# Reshaping a nanobody against a DUF4115 protein

The surface this nanobody covers is built around an exposed loop on its target, a DUF4115 domain-containing protein from Sphingobacteriaceae. The loop offers both hydrophobic side chains and backbone groups available for hydrogen bonding. Beside it, leucines from two strands and a helix form a nonpolar patch with acidic residues nearby.

Target sequence: MPGFVYLPGEKTQMGLPLRITYNDTDLVYQVNTSPINKTTSELEILLNGETITLQKDERSVWIQQGNGPLIDPELAQALGRSVSLRFRM

Starting nanobody: EVQLLESGGGEVQPGGSLRLSCAASGFTVSLSSMSWYRQAPGKQREWVSTILMFGRTLYAESVKGRFTISRDNAKNTLYLQMSSLRAEDTAVYYCAKIVGPSSPTDPGTNSYWGQGTLVTVKP

Structure prediction before any mutation:
Amino acid sequence: MPGFVYLPGEKTQMGLPLRITYNDTDLVYQVNTSPINKTTSELEILLNGETITLQKDERSVWIQQGNGPLIDPELAQALGRSVSLRFRM
Amino acid sequence: EVQLLESGGGEVQPGGSLRLSCAASGFTVSLSSMSWYRQAPGKQREWVSTILMFGRTLYAESVKGRFTISRDNAKNTLYLQMSSLRAEDTAVYYCAKIVGPSSPTDPGTNSYWGQGTLVTVKP
């Protein structure tokens, strides 16, 4: 599996699906936010065909915002952490 | 078009049980956060229970241990199993599809609602 979801030298978010394990279930998601860097505090994630918006608060906790279906708060943390590690946030 | 149709309400004696159903169309129940609310005569509508998108369940303190929320993905239907019913459980029960902003107990302005089903627990 390649270690990147976009081409070198250009930060695009239209890349390969990403995977996370949550409660012993593998979930596939994509990140629609571009660019992702150390100042990024809002993520738009496509999960099961639904757009989930996550906002990092001042305590570095990921909180769901927007009009997507409500997900588990623990899943929001797992997704935010997964994206942070993969994109070196 | 999102539609929600509740059923299963009726009259029951104290200590009895009922199962409410909410048949959904226009969206997939198992990919959504779904809630039950109730409104007793002369009272504000109150939250009862939520099942979150990936299956976590939450309950109001007044119903914990007595009510169980569940869903059947093949039938695209949400359920509320009520047991040990009491007079204060008398209300119209509403099924809801919950969308942001994010709180199981605050449905927001874009949530969708059924028409309700009446549950009466005889004194």

Numbering runs sequentially along each chain, without an antibody scheme. All structures and binding effects here are computed predictions, not experimental results.

All three of the nanobody's binding loops, the CDRs, take part at the start. In CDR1, Leu31 meets target Asn48, and Ser33 hydrogen-bonds to the backbone of target Leu70. In CDR2, Leu52 and Met53 cover the target loop from Pro69 to Asp72, while Phe54 rests on target Leu27, Leu47 and Leu75. CDR3 reaches target Asn67, Gly68 and Leu70. Each variant is built on and compared with the best design so far, called the template.

## 1. M53Q and S102L

Together, M53Q in CDR2 and S102L in CDR3 score below the starting design. Binder Met53 lies against target Pro69 and Ile71, whereas Ser102 only grazes target Leu70. The variant cannot be placed reliably. A polar amide may suit that nonpolar surface less well than methionine, though either mutation could be responsible.

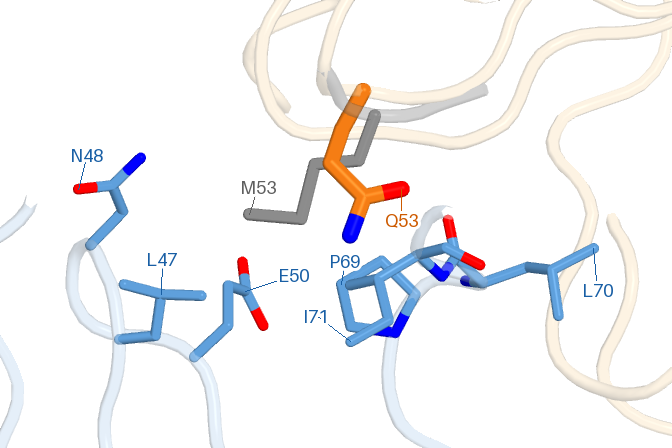
M53Q laid onto the earlier design's pose near target Pro69 and Ile71, with the old side chain gray, the new one orange and target residues blue. The close-ups each come from a single predicted structure, whose polar contacts are dashed; some don't hold up in repeat predictions, and the text doesn't count them.

## 2. S103G and T109P

The CDR3 pair S103G and T109P comes out far ahead in the prediction and gives a new template. Position 103 brushes target Leu70 before and after, and position 109 has no lasting contact either way.

The differences appear elsewhere. Binder Phe54 gains contact with target Ile71 and binder Arg56 with target Asp72, while binder Gly100 loses its backbone hydrogen bond to target Gly68. Glycine frees a backbone and proline restricts it, so the pair may reshape CDR3 in a way that lets CDR2 settle better.

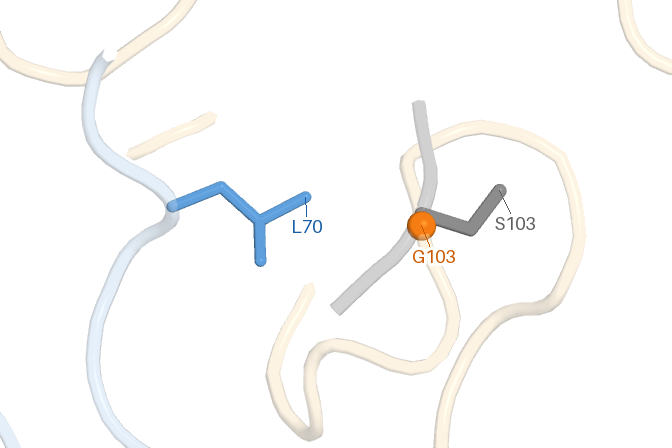
S103G beside target Leu70.

## 3. V29F and D106Y

V29F in CDR1 with D106Y in CDR3 is predicted to be very harmful. Neither original residue touches the target consistently, so lost contacts do not explain why the variant has no dependable placement. The large aromatic rings might disturb the binder's own loops.

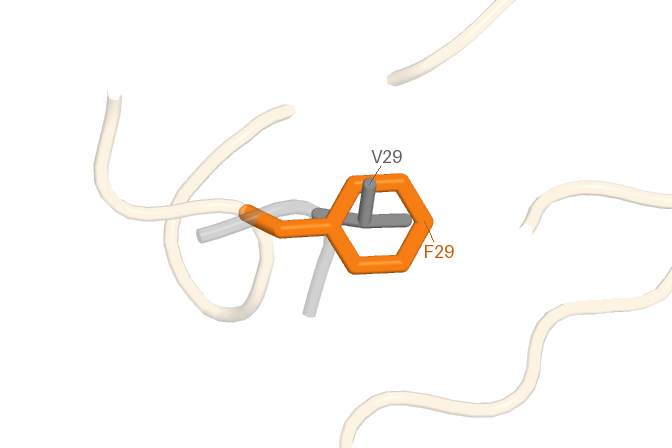
V29F laid onto the earlier design's pose, with no target residue close enough to draw.

## 4. G100Q

G100Q in CDR3 scores below the template. There, binder Gly100 makes a backbone-to-backbone hydrogen bond with target Gly66, which dwindles to a light touch with glutamine. Adding a side chain probably makes it harder for the two backbones to approach.

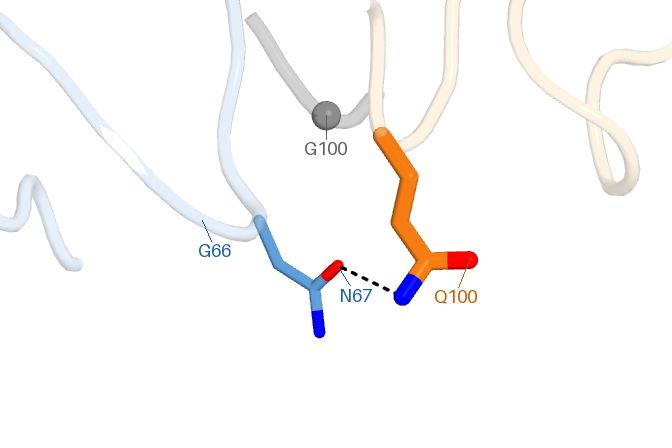
G100Q beside target Gly66 and Asn67.

## 5. S33Y, M53A and V99S

With S33Y, M53A and V99S, one mutation in each CDR, the variant comes out far behind in the prediction. In the template, Ser33 and the backbone of Met53 both hydrogen-bond to target Leu70. Met53 also lies against target Glu50, Pro69 and Ile71, and binder Val99 against target Asn67.

No clear binding arrangement emerges. Tyrosine may crowd the target loop while alanine and serine remove nonpolar surface, but these effects cannot be separated.

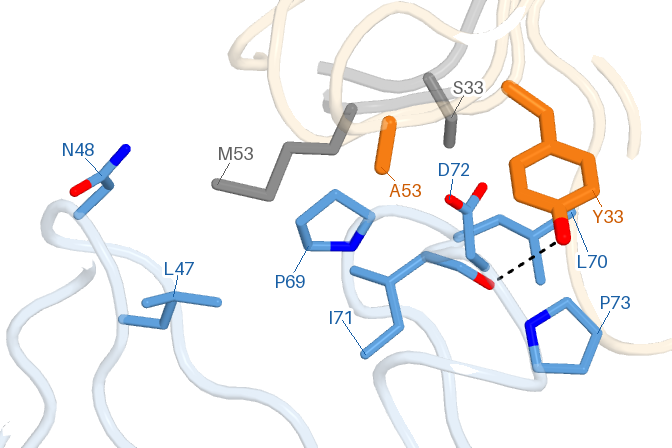
M53A and S33Y around target Pro69, Leu70 and Ile71.

## 6. V99Q

On its own, V99Q scores far below the template. Valine at this CDR3 position sits against target Asn67, and with glutamine the binder's placement becomes uncertain. Although asparagine is polar, the spot seems to prefer a compact, branched side chain to a longer, flexible amide.

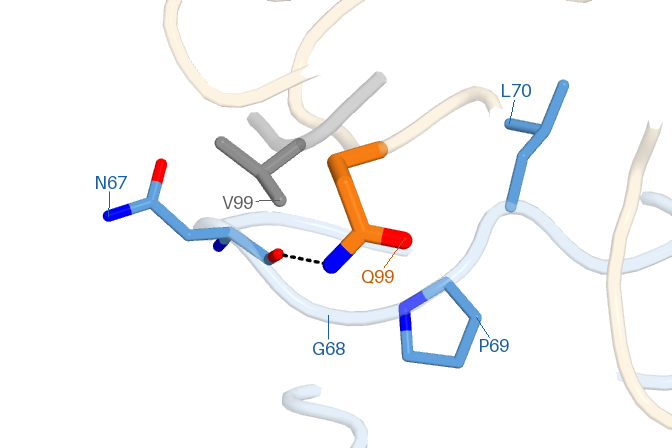
V99Q near target Asn67, Gly68, Pro69 and Leu70.

## 7. L31N

L31N in CDR1 is predicted to be helpful and joins the template. Leucine by now only skims target Asn48, Glu50 and Pro69, and asparagine does the same, so the contacts leave the gain unexplained. A small polar residue may simply be more comfortable at this largely polar rim.

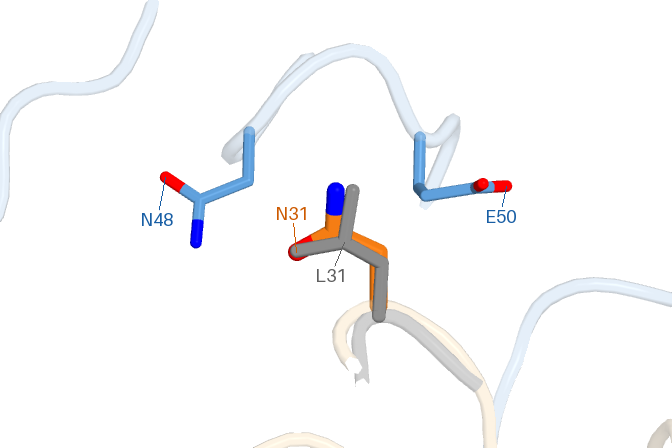
L31N facing target Asn48 and Glu50.

## 8. L58Y

L58Y in CDR2 scores about level with the template and is not kept. Leucine has no regular partner on the target, while the longer tyrosine just reaches target Pro73. Such a glancing contact apparently adds little.

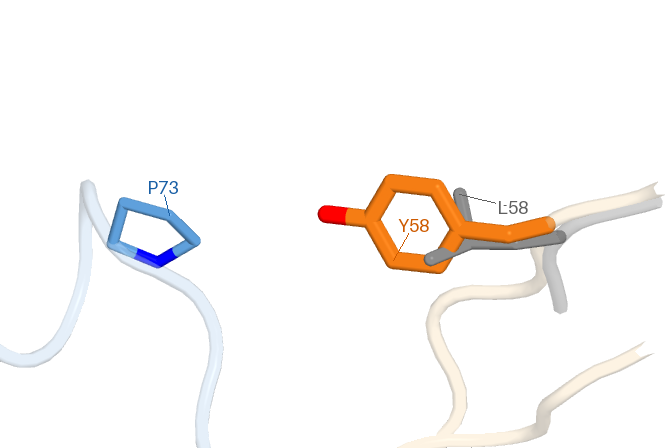
L58Y near target Pro73.

## 9. S30G, S32A and P101A

Combining S30G and S32A in CDR1 with P101A in CDR3 puts the variant ahead in the prediction, and all three carry forward. Position 30 still lacks a stable contact, and position 32 still grazes target Pro69. Binder Pro101 leans on target Gln65, whereas alanine lightly touches target Leu70.

Elsewhere, binder Asn31 settles against target Glu50, and binder Pro104 loses its packing against target Leu70. Smaller residues may let the loops shift in favor of CDR1, but no single mutation can take the credit.

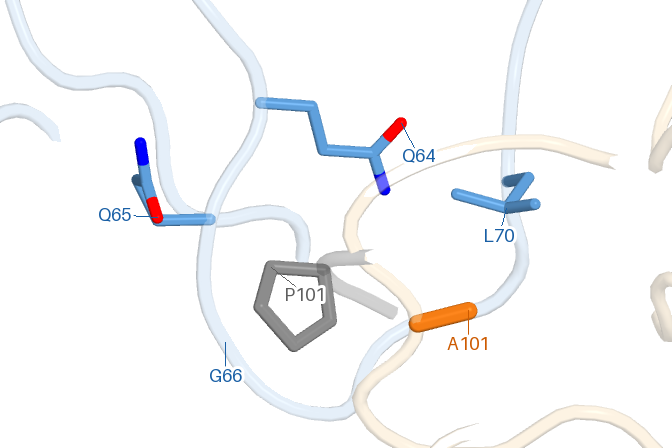
P101A with target Gln64, Gln65, Gly66 and Leu70.

## 10. F54K

F54K in CDR2 is predicted to be highly harmful. The phenylalanine ring nestles among target Leu27, Leu47, Ile71 and Leu75. With lysine, the binder adopts a different pose, in which the new residue contacts target Glu74 and forms a backbone hydrogen bond with it. A charged side chain suits the hydrophobic patch poorly, and the acidic partner does not appear to compensate.

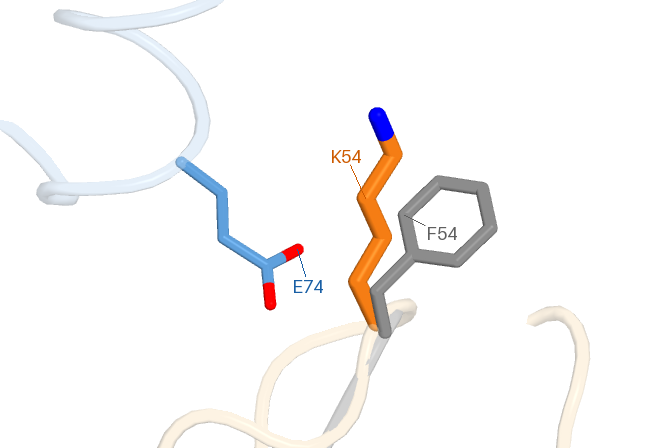
F54K beside target Glu74, with the old binder laid onto the new pose.

## 11. L52H

Another CDR2 mutation, L52H, comes out far behind in the prediction. Binder Leu52 presses against target Leu70 and Asp72, and the histidine variant finds no convincing position. A flat, polar ring is probably a poor substitute in the leucine-to-leucine contact.

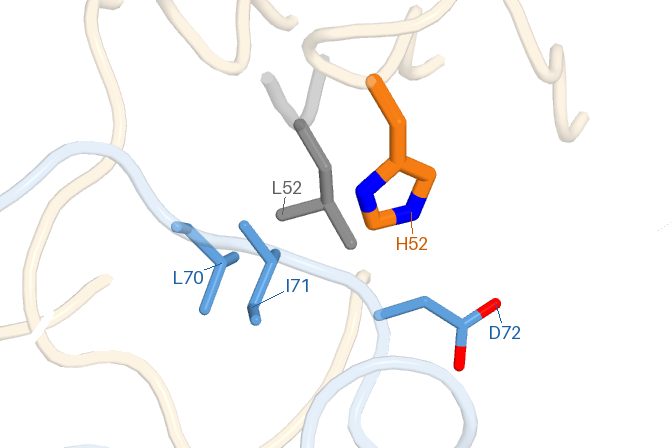
L52H alongside target Leu70, Ile71 and Asp72.

## 12. F54M and G100L

The variant carrying F54M and G100L scores far below the template, and its binding geometry is unresolved. Methionine remains hydrophobic but lacks the broad ring that covers the target's leucine patch. Leucine, meanwhile, adds bulk where binder Gly100 now skims target Gly66 and Asn67. Either could account for the drop.

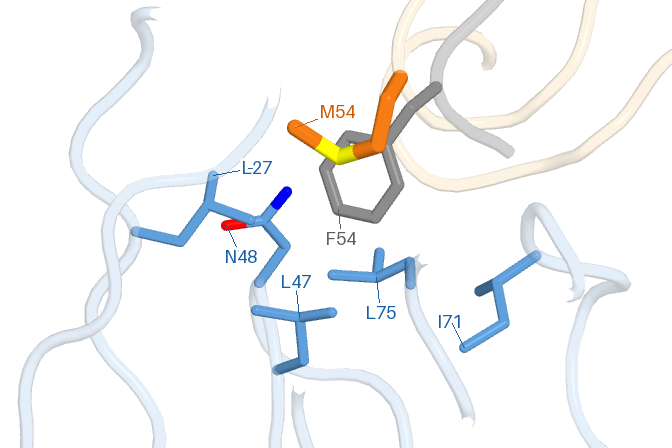
F54M among target Leu27, Leu47, Ile71 and Leu75.

## 13. S33M, G100T and G103W

As a set, S33M, G100T and G103W are predicted to be very harmful. All three enlarge small binder residues that border the target loop, and methionine also removes the Ser33 hydroxyl next to target Leu70. Crowding is a plausible cause, though there is no trustworthy pose to confirm it.

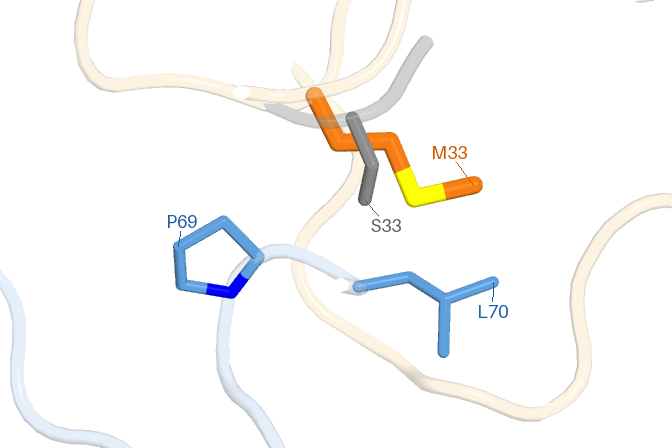
S33M next to target Pro69 and Leu70.

## 14. S33Y and F54W

Pairing S33Y with F54W leaves the variant far behind in the prediction, without a well-defined complex. Tyrosine may not fit where serine tucks against target Pro69 and Leu70, and tryptophan may be too large for the target's leucine patch. Neither is tested alone, so the blame cannot be assigned.

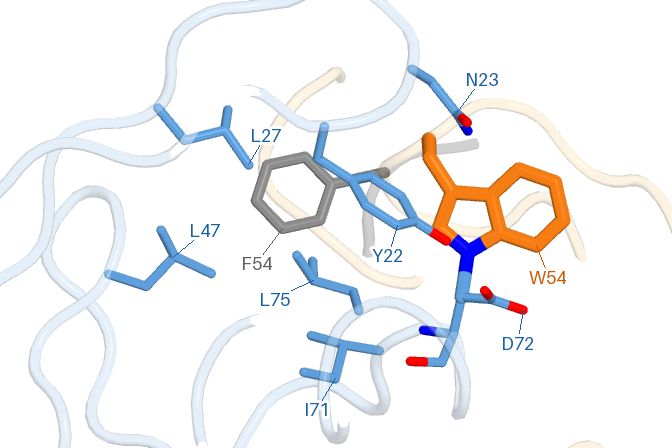
F54W surrounded by target residues including Leu27, Leu47, Ile71 and Leu75.

## 15. N31S, A101P and N110D

N31S in CDR1, with A101P and N110D in CDR3, scores below the template. Binder Asn31 rests on target Glu50, which serine only brushes. The restored Pro101 regains target Gln65, binder Asp110 forms a hydrogen bond to target Asn67 that the template lacks, and binder Phe54 picks up target Asn48.

New contacts therefore do not guarantee improvement. The looser fit at Glu50 may matter, as may the returning proline or the added charge.

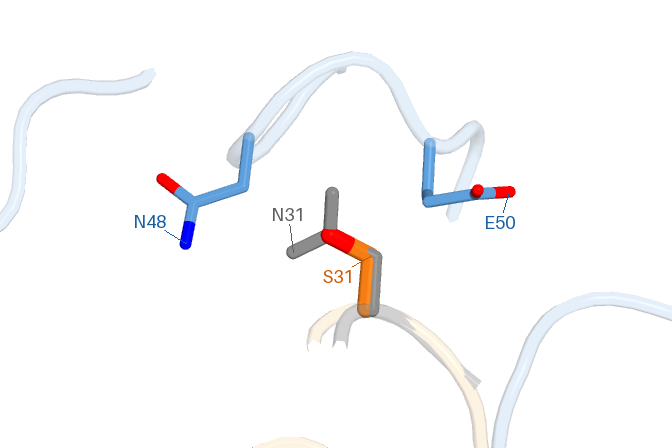
N31S opposite target Asn48 and Glu50.

## 16. S33K, M53F and G100D

The prediction puts S33K, M53F and G100D far behind the template, with no reliable docking arrangement. Two small binder residues beside the target loop become charged. A rigid ring also replaces the flexible Met53, which spans target Asn48, Glu50, Pro69 and Ile71. Together they may disrupt both the packing and the hydrogen bonds to target Leu70.

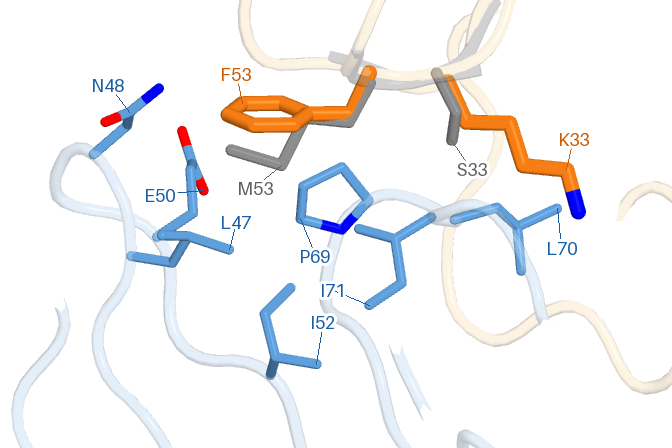
M53F and S33K laid onto the earlier design's pose, near target Asn48, Glu50, Pro69, Leu70 and Ile71.

## 17. L52D, F54V and G103Y

L52D, F54V and G103Y together score far below the template. Aspartate puts a negative charge where binder Leu52 meets target Leu70 and the acidic Asp72. Valine offers the target's leucine patch less surface, and tyrosine adds bulk near target Leu70. Any of these could contribute, since the variant's position is too uncertain to interpret.

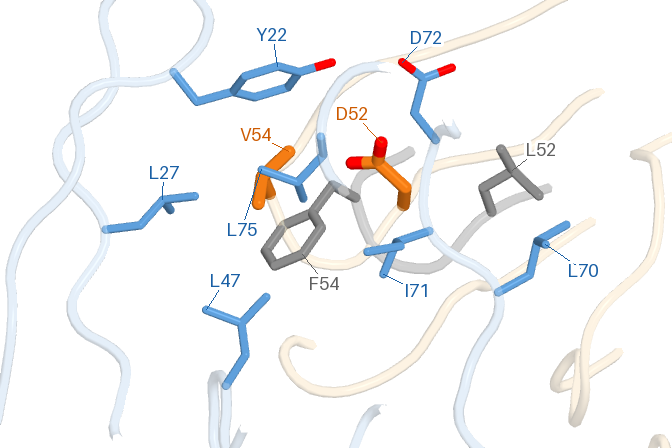
F54V and L52D with target residues including Leu27, Leu47, Leu70, Asp72 and Leu75.

## 18. S33A

S33A in CDR1 is predicted to be very harmful. Alanine still contacts target Leu70 but loses the hydrogen bond to its backbone and the packing against target Pro69. Binder Phe54 also loses target Ile71.

CDR3 gains contacts: Gly100 and Ala101 form backbone hydrogen bonds with target Gly68 and Gly66, respectively, and Pro104 returns to target Leu70. These do not make up the loss. Because the mutation removes only a hydroxyl, that group probably helps position the whole interface.

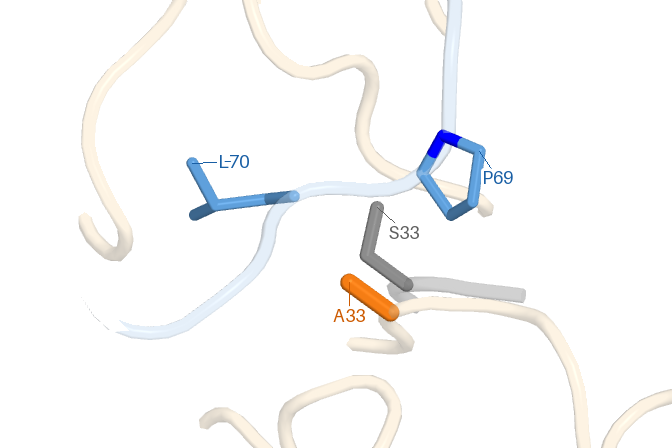
S33A beside target Pro69 and Leu70.

## The final design

Variant 9 is the best overall. It carries S30G, L31N, S32A, P101A, S103G and T109P, scores far above the starting nanobody and has a confidently predicted interface.

Final sequence: EVQLLESGGGEVQPGGSLRLSCAASGFTVGNASMSWYRQAPGKQREWVSTILMFGRTLYAESVKGRFTISRDNAKNTLYLQMSSLRAEDTAVYYCAKIVGASGPTDPGPNSYWGQGTLVTVKP

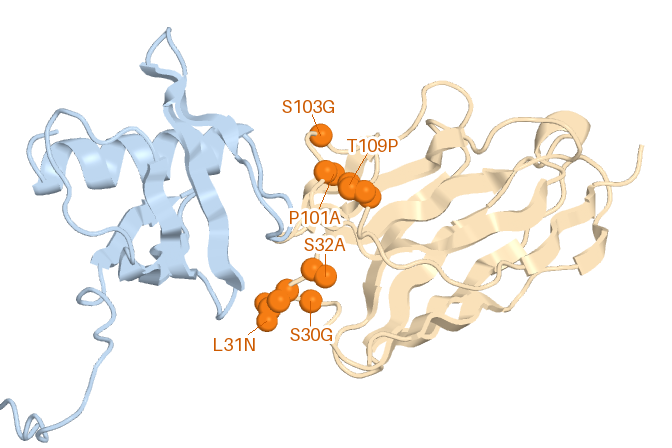
The final complex, with the target pale blue, the binder pale orange and side chains that differ from the start shown as orange spheres.

## What this target wants from a binder

The predictions favor a hydrophobic CDR2. Phe54 supplies an aromatic ring for target Leu27, Leu47, Ile71 and Leu75, and Leu52 an aliphatic side chain for target Leu70 and Asp72. Flexible Met53 spans target Asn48, Glu50, Pro69 and Ile71, although it is never mutated alone.

They also favor hydrogen bonds to the backbone of target Leu70, from the small Ser33 side chain and the Met53 backbone. Around this core, compact Val99 meets target Asn67, polar Asn31 meets target Glu50, and Arg56 lies against target Asp72 while forming a salt bridge with target Glu74.

The predicted gains come from the rim and from residues likely to shape the loops, with the core left intact. The changes to avoid in the binder are a charge at position 54, polar replacements at 52 or 99, loss of the serine at 33 and a larger residue in place of Gly100. Bulky residues at 103 also look unfavorable, though that evidence comes only from combined mutations.